# A minibinder for ribosomal-protein-alanine acetyltransferase

The target is ribosomal-protein-alanine acetyltransferase.

Target sequence: MIDRKYLYSPFPTLDLDDIILRELTDTDAEDYFNYMNKPEMAIYITESNRPKTLEEAKEEIRYWSSLYKNHRSFYWGITLKSDNKLIGTAGFNIINLEHHKAEISYDLDYSYWGQGIMLKSIKNILKIADHIGIIRVQATVITDNLRSINLLERCGFAREGILKKYEIVANEHKDYYMYGRVL

Starting binder sequence: DDDDAEDALDERRFLAFKTDSDDDIVIGLFRFLLRRMKADPRLYPMLLEILRRRAGGVDPDDEAALAALSMKQVRGAFRKLARVYYEYGTFRAF

Here is the predicted structure of the unmutated complex.
């Protein structure tokens, strides 16, 4: 059974050395807008997921933060402790209370790739899922995103299948893998 | 009212999205959901049905009609749209 008390507790801020995982706020929208529009990110993002204006970025930030405010899920901003800059996001885009499962989503500013930041973040987020009684966490990842695939595998996810021509990214129908982490 | 009964059931099952935020926050969330669900062929029929039931059948591409919705209509539609998008929206690890 999922322990619902955690959805009503203070937001679970995580201090992870040089980064802090915290609740998203409107002041994060400019950083989010800027890094989500870096060209290195574009080859993995559908057009509907890319904020085209600062206002769309604010809308995205408000949606993700609304999940905790509505006692649905946890979604974190990944920030530099030194200056509070938002460099990524991660969390559970859904927690399914009936089936004790969740889906994880994440993004990271290209400038911060290859530093173990998302690995550390996801491992700690997964401890929260385990603690509240989630049995399965899943993720979908474009098959070309080798860094994200390696990250998931290092976090204990196993490849479960392929979703052929699942979404359009950069004007091409892309295949995705389904990954699952099952207790 | 079927919509009221549906909302009450969602409340009892802890599935409800709260609609008591300030108007500008709810409008922003509503517009986010419109944009995302319009772009998803699996969700677009559900978007249209919710708008028919809770927002007078407004065309999601008609900005003037959207702007003319009462806040009661916006909040009522938002509540259901948010739950659908949360449960069925597409998200990726990237």
């Amino acid at each position: 059974m999922i322990d619902r008390k955690y959805l009503y507790s203070p937001f679970p801020t995580l201090d992870l050395d040089d980064i802090i995982l915290r609740e998203l706020t409107d002041t994060d929208a400019e950083d989010y807008f800027n890094y989500m529009n870096k060209p290195e990110m574009a080859i993995y993002i559908t057009e509907s997921n890319r904020p085209k204006t600062l206002e769309e970025a604010k809308e995205e930030i408000r949606y993700w933060s609304s999940l905790y405010k509505n006692h649905r899920s946890f979604y974190w901003g990944i920030t530099l402790k030194s200056d509070n800059k938002l460099i990524g996001t991660a969390g559970f885009n859904i927690i399914n209370l009936e089936h004790h499962k969740a889906e994880i989503s994440y993004d990271l500013d290209y400038s911060y790739w290859g530093q173990g930041i998302m690995l550390k973040s996801i491992k700690n987020i997964l401890k929260i899922a385990d603690h509240i009684g989630i049995i399965r966490v899943q993720a979908t990842v474009i098959t070309d995103n080798l860094r994200s695939i390696n990250l998931l595998e290092r976090c204990g996810f196993a490849r479960e299948g392929i979703l052929k021509k699942y979404e359009i990214v950069a004007n091409e129908h892309k295949d995705y893998y389904m990954y699952g982490r099952v207790l | 009212d079927d919509d009221d009964a549906e909302d009450a059931l969602d409340e009892r099952r802890f599935l409800a999205f709260k609609t008591d935020s300030d108007d500008d926050i709810v409008i922003g969330l509503f517009r986010f959901l419109l944009r995302r669900m319009k772009a998803d062929p699996r969700l677009y029929p559900m978007l249209l049905e919710i708008l028919r039931r809770r927002a007078g059948g407004v065309d999601p591409d008609d900005e003037a009609a959207l702007a003319a919705l009462s806040m009661k209509q916006v909040r009522g539609a938002f509540r259901k749209l948010a739950r659908v998008y949360y449960e069925y929206g597409t998200f990726r690890a990237f």

All structures and binding effects described here are computed predictions, not measurements.

## The binder's aromatic contacts

The first mutant is Y86L/F91L. Binder Y86 lies against target L67, R72, S73 and I94 and hydrogen-bonds to the target backbone, while binder F91 touches target W64, N93 and S105. Once the pair is introduced, the binder is predicted to bind far more loosely. No reliable complex emerges, suggesting that leucine cannot replace at least one ring. The start remains the working design, the one on which mutants are built.

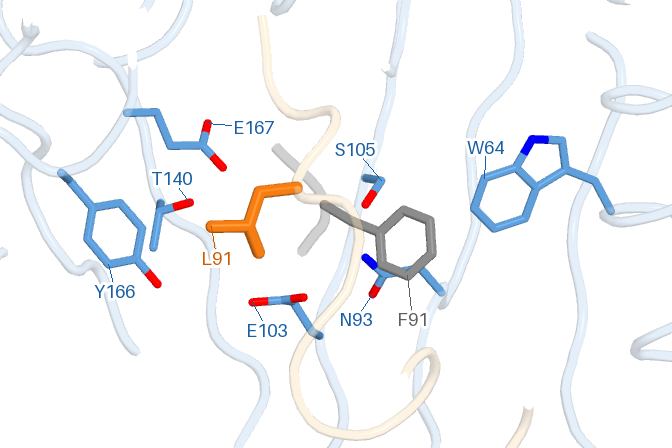
F91L, with the old side chain gray, the new one orange and target residues, including W64, N93 and S105, blue. Only one of the repeated predictions is pictured each time, with dashes for its possible hydrogen bonds; some don't hold up in repeat predictions, and the text doesn't count them.

In L33M/F94V, L33 only grazes target Y63, while the terminal F94 touches target D107 and pairs with the backbone of Y106. With these mutations, the modelled association seems to hold. M33 rests on target Y63, and V94 keeps the old contacts while reaching target Y44 and I45. Backbone pairing needs no ring, which may explain the tolerance. Neither mutation is kept.

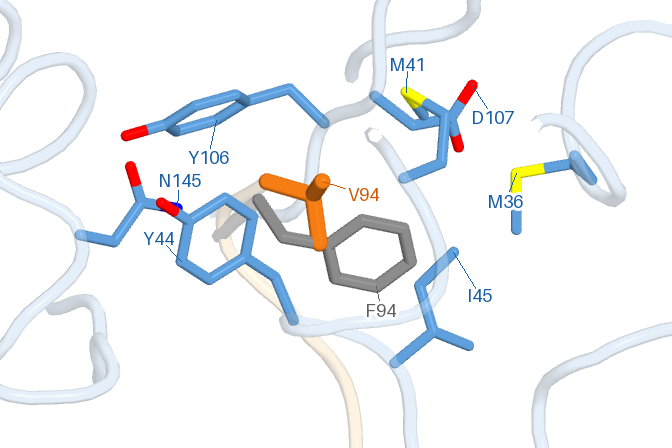
F94V beside target Y44, I45, Y106 and D107.

## Helix 2 and the loops

A16T/L29V/R35Y alters A16, at the fringe of target N70 and R72; L29, against target R62, Y63 and S66; and R35, salt-bridged to target E56, E59 and E60. Here the mutations sharply lower predicted binding and are dropped. The binder cannot be placed with confidence. Lost charge pairing and valine's poor helix propensity are both plausible causes.

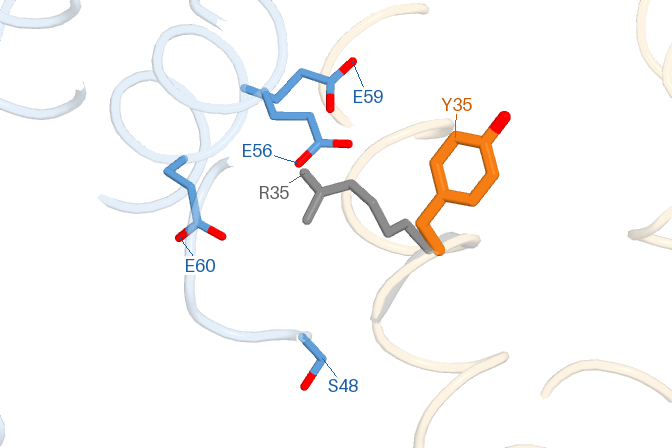
R35Y, laid onto the earlier design's pose, near target E56, E59 and E60.

S21Y/L29A changes S21, which has no stable partner, and the same leucine against target R62, Y63 and S66. Compared with the working design, this mutant shows a large gain in predicted affinity and takes its place. Y21 lies on target S66 and K69 and hydrogen-bonds to N70, while A29 keeps only target Y63. Binder I25 now reaches target S65 and S66, and binder R31 reaches target E59. Alanine may let the helix settle closer as tyrosine covers new surface, but their shares cannot be separated.

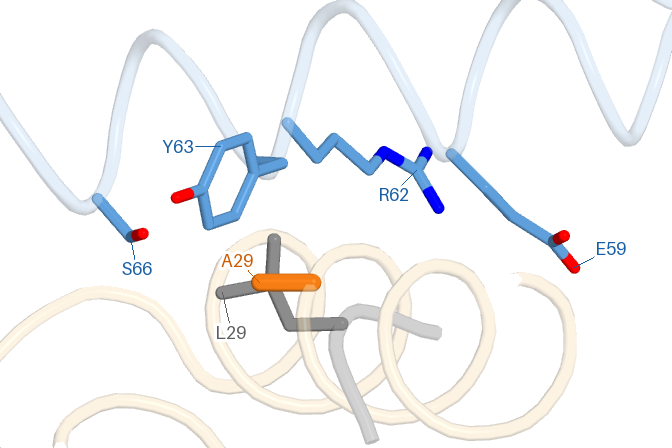
L29A facing target R62, Y63 and S66.

A29L/R31Y restores leucine opposite target Y63 and replaces the arginine resting on target E59. In this mutant, the computed interaction is greatly weakened. L29 regains target R62, but Y31 scarcely reaches target E59, and binder Y21 and I25 lose packing. Extra bulk may prop the helix away from the surface, so A29 and R31 stay.

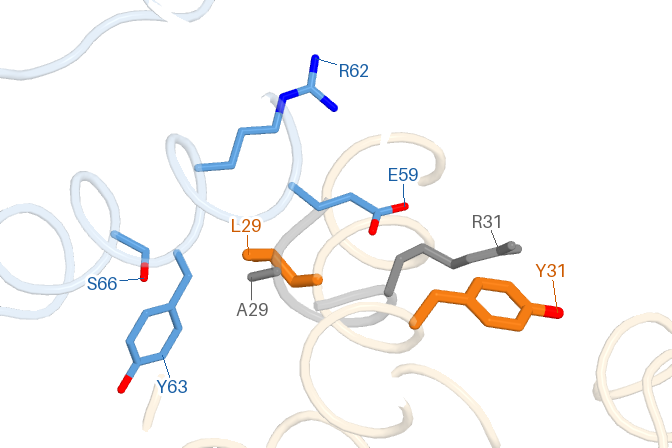
A29L/R31Y near target E59, R62 and Y63.

In F14Y/A29E/R92K, F14 skims target R72 and A29 touches target Y63. R92, in the current pose, hydrogen-bonds to target Y32, Y75 and T89 and salt-bridges to E60 and D107. With all three replaced, the binder is expected to bind much more loosely, and the set is discarded. No dependable pose results. Lysine may fail to reproduce arginine's spread of hydrogen bonds, and glutamate may be unwelcome near an acidic patch.

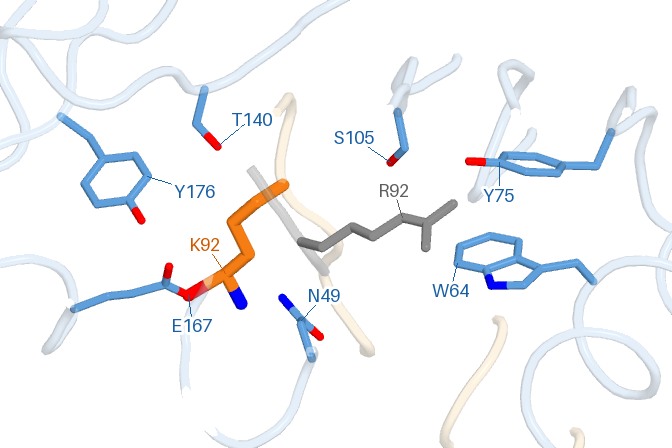
R92K among target N49, W64, Y75 and E167.

## The C-terminal tail and supporting helices

R36K/F91H/A93S involves R36, hydrogen-bonded to target N49; F91, against target N93; and A93, against target Y176. With these mutations, the predicted association seems to improve, and all three are carried forward. K36 hydrogen-bonds to target S48 as well as N49, H91 stays on target N93, and S93 hydrogen-bonds to target T140. Binder R92 also gains target W64, N93 and S105. The added polar pairing probably helps, though no single mutation can be credited.

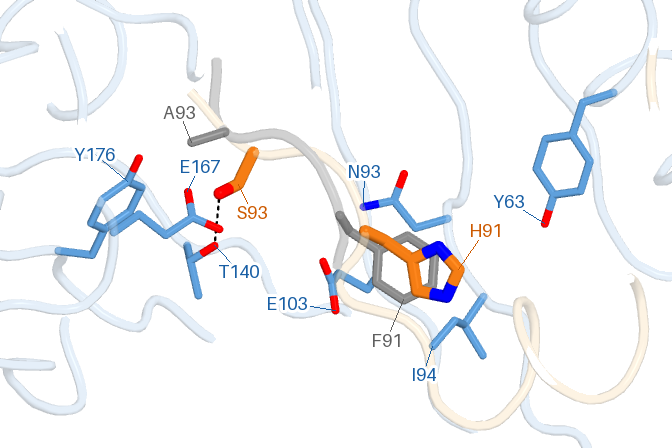
A93S/F91H near target N93, T140 and Y176.

F32D/F94Y changes two rings: F32 covers target E59, E60 and Y63, and F94 now nestles among target M36, Y44, I45 and Y106. Here the pair lowers predicted binding steeply and is set aside. There is no trustworthy pose to inspect, but an aspartate facing two glutamates would be expected to trade packing for repulsion. The effect of F94Y alone is unknown.

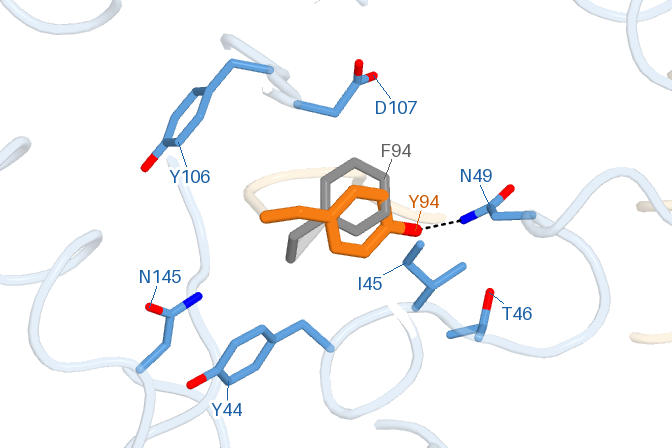
F94Y beside target Y44, I45 and Y106.

F14D/F78Y/F94T replaces F14, at the edge of target R72; F78, against target S66; and F94, in its largely nonpolar niche. Relative to the working design, this mutant shows a gain in computed affinity and succeeds it. D14 salt-bridges to target R4, and Y78 hydrogen-bonds to target S66 and N70. T94 rests on target S105 and Y106 and hydrogen-bonds to T140 and S148, although binder S93 loses its hydrogen bond to T140. Each new polar group finds a partner, which may account for the joint gain.

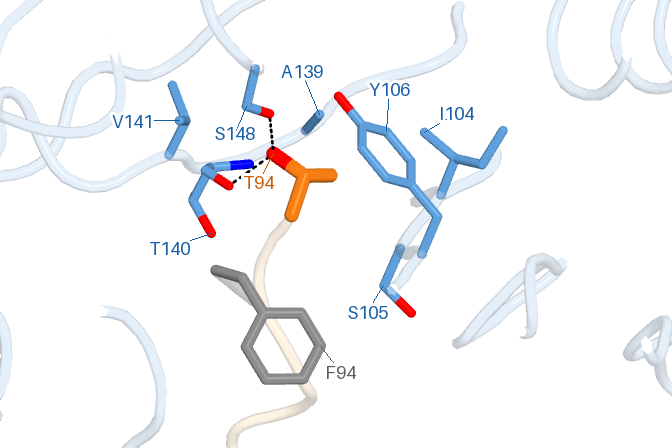
F94T among target S105, Y106, T140 and S148.

## Around target Y63 and R72

Y85E/H91F changes Y85, which leans on target Y63, and H91, which leans on target N93. In this mutant, the modelled interaction is severely weakened, and neither change is kept. E85 hardly reaches the target, F91 has no lasting partner, and binder F17 loses target L67. Loss of aromatic packing at 85 is a reasonable suspect, since earlier working designs accommodate F91.

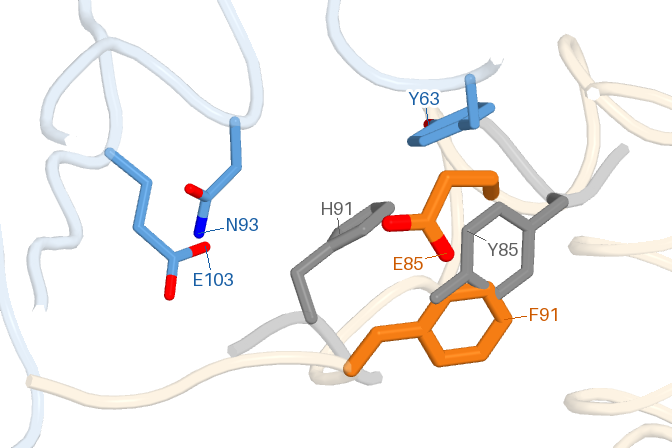
H91F/Y85E near target Y63, N93 and E103.

F32Y/Y85F/Y86A alters two rings touching target Y63, along with Y86, which covers target L67, R72 and I94 and hydrogen-bonds to the backbone of R72 and I95. Once these mutations are made, the binder is predicted to bind more loosely, so they are dropped. Binder Y32 and F85 preserve their packing, but A86 retains only target I94, and binder D14, A16 and F17 lose contacts. The ring at 86 may brace that loop against the target.

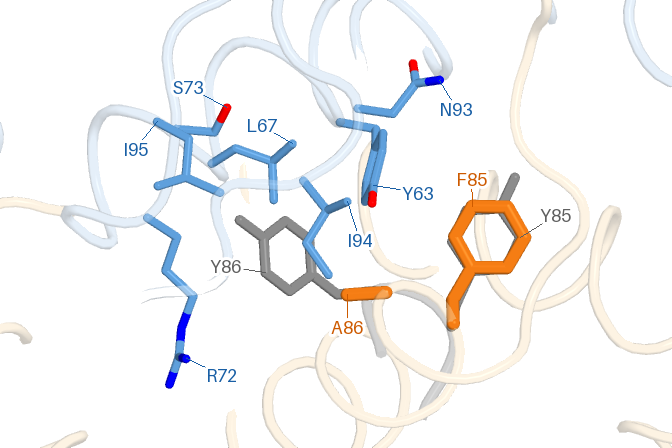
Y86A/Y85F facing target Y63, L67, R72 and I94.

L15R/Y86F/T94F changes the same Y86, plus L15, whose backbone hydrogen-bonds to target R72, and T94, bonded to target T140 and S148. With this set, the computed association seems to deteriorate greatly, and the working design stands. Both phenylalanines find packing partners, but R15 loses its hold and neighbouring loop contacts disappear. A positive charge near target R72 may displace the loop.

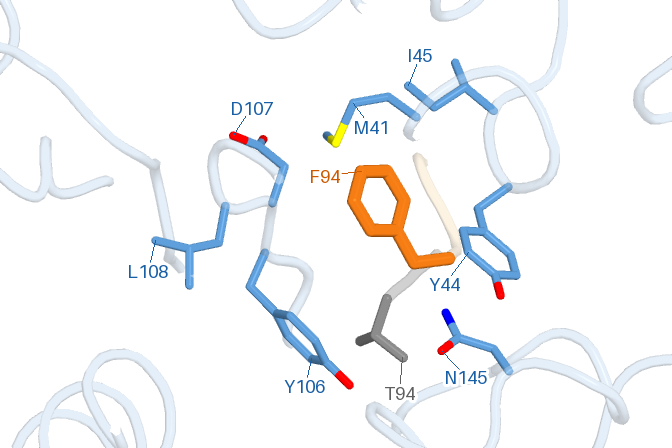
T94F among target M41, I45, Y106 and D107.

## Charged contacts and the N-terminal loop

In R35K/K36L/R92W, R35 salt-bridges to target E56 and E59, K36 hydrogen-bonds to target S48 and N49, and R92 engages target Y32, Y75, T89 and D107. Here the mutations lower predicted binding and are not retained. K35 still pairs with target E56, but L36 and W92 find no stable partners, and other tail contacts lapse. Hydrophobic side chains appear poorly suited to these polar sites.

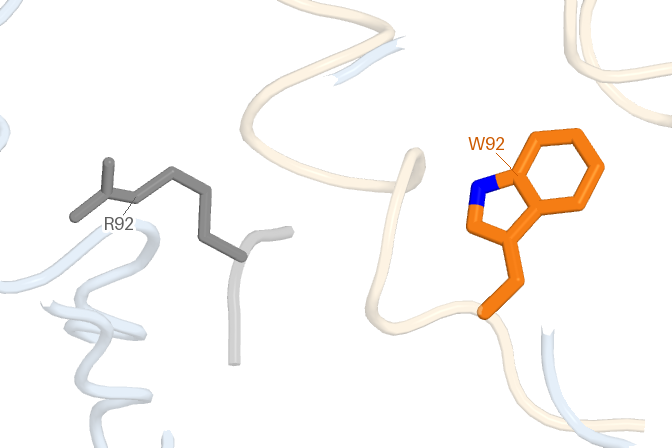
R92W, with the old binder laid onto the new pose and no target residue close enough to draw.

L15K/G28N/S93Y changes L15, with its backbone bond to target R72; G28, just within reach of target E59 and R62; and S93, against target T140 and Y176. Compared with the working design, the mutant shows a large loss of predicted affinity and is discarded. The binder shifts, and although Y93 hydrogen-bonds to target E167, K15 and its loop lose contacts. This echoes L15R, though added bulk at 28 or 93 could also move the binder.

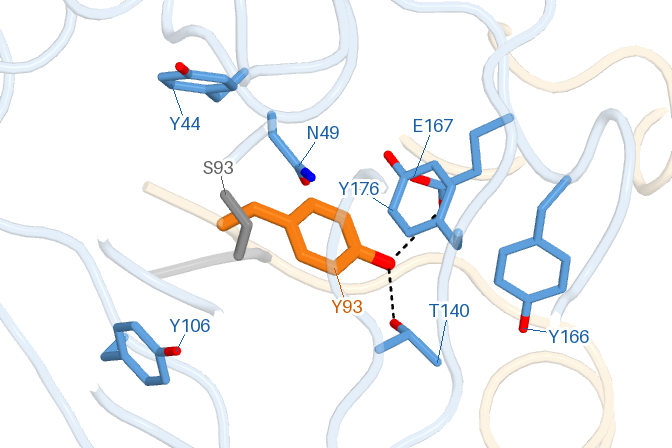
S93Y, with the old binder laid onto the new pose, near target T140, E167 and Y176.

F17I/F32Y alters F17, spread across target L67, N70 and R72, and F32, over target E59, E60 and Y63. In this mutant, the computed interaction is weakened, so both phenylalanines stay. Binder Y32 keeps the same partners, whereas I17 makes only glancing contact. The shorter reach of isoleucine is a likely cause, but a cost from the new hydroxyl cannot be excluded.

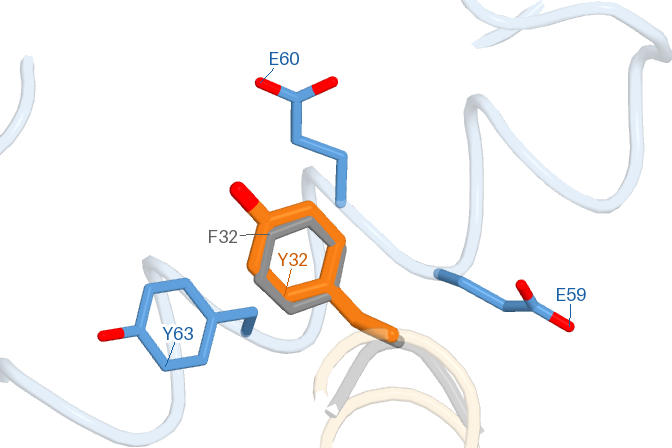
F32Y against target E59, E60 and Y63.

## Along the target helix and out to the tail

D14G/Y21L replaces D14, salt-bridged to target R4, and Y21, which lies on target S66 and K69 and hydrogen-bonds to N70. Once both are changed, the binder is expected to bind about as before, and the working design stays. The salt bridge and hydrogen bond vanish, but L21 preserves the packing, and binder K18 and I25 gain contacts with target K69. The lost bonds may be minor or compensated.

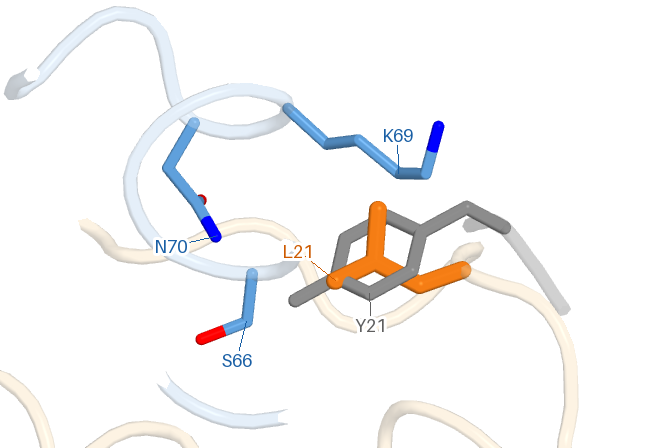
Y21L beside target S66, K69 and N70.

I25S/R35H changes I25, resting on target S65 and S66, and R35, paired with target E56 and E59. With these mutations, the modelled association seems to deteriorate sharply, and neither is kept. S25 only brushes the surface, and H35 hydrogen-bonds to the backbone of target S48 but forms no salt bridge. Reduced packing and lost charge pairing probably both loosen helix 2.

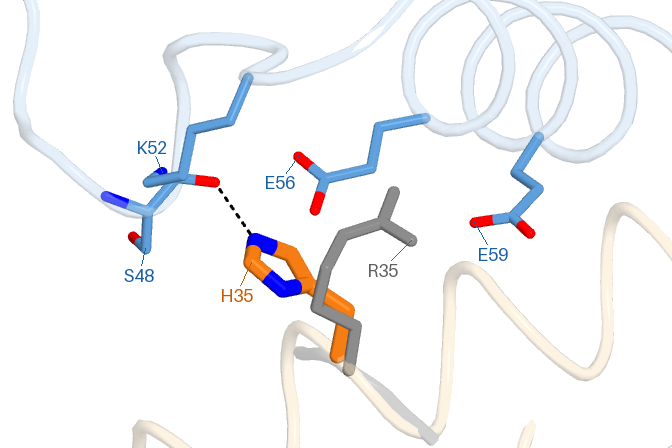
R35H near target S48, E56 and E59.

D14G/Y86F/T94F replaces the carboxylate paired with target R4, the hydroxyl bonded to the backbone of target R72 and I95, and the threonine bonded to target T140 and S148. Here the mutations keep predicted binding roughly steady and are not carried forward. F86 retains the ring's packing, and F94 returns to target M36, Y44, I45 and Y106. This tolerance implicates L15R in the loss seen with L15R/Y86F/T94F. It also hints, without isolating it, that F78Y matters in the gain from F14D/F78Y/F94T.

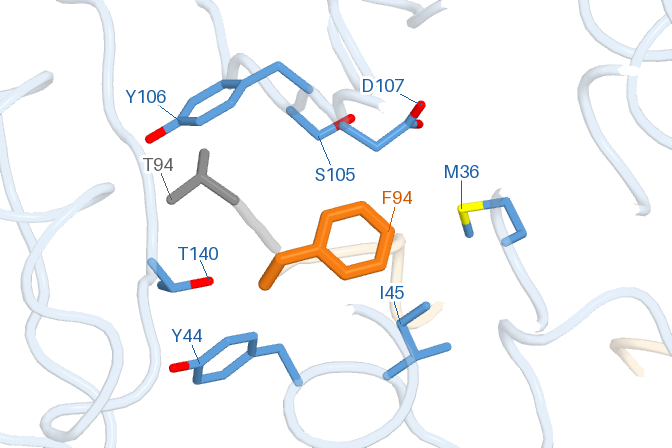
T94F among target M36, Y44, I45 and Y106.

## The whole interface

The best design overall carries F14D/S21Y/L29A/R36K/F78Y/F91H/A93S/F94T. Its interface is modelled with confidence, and its predicted binding is far better than that of the start.

Final binder sequence: DDDDAEDALDERRDLAFKTDYDDDIVIGAFRFLLRKMKADPRLYPMLLEILRRRAGGVDPDDEAALAALSMKQVRGAYRKLARVYYEYGTHRST

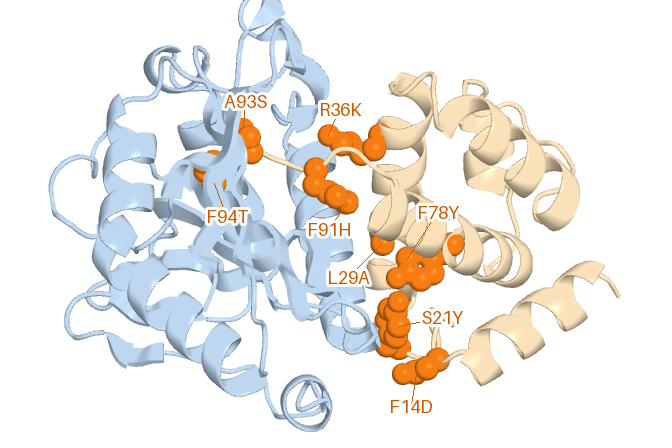
The whole final complex, with the target pale blue, the binder pale orange and side chains that differ from the start as orange spheres.

The predictions favor close packing along the target helix that bears Y63, although most evidence comes from combined mutations. On the binder, this means a small residue at 29, a hydrophobic one at 25, tyrosine or leucine at 21, and aromatic rings at 17, 32, 85 and 86. The ring at 86 appears to matter more than its hydroxyl, while the hydroxyl of Y78 suits target S66 and N70.

They also favor matched polar groups: binder R35 facing target E56 and E59, binder K36 beside target S48 and N49, and binder R92 reaching target D107, flanked by the binder's H91 and S93. Binder positions 14 and 94 are comparatively forgiving. The changes to avoid, on these predictions, are positive charge at 15, bulk at 29, acidic replacements for the rings at 32 and 85, and loss of the basic side chains at 35, 36 and 92.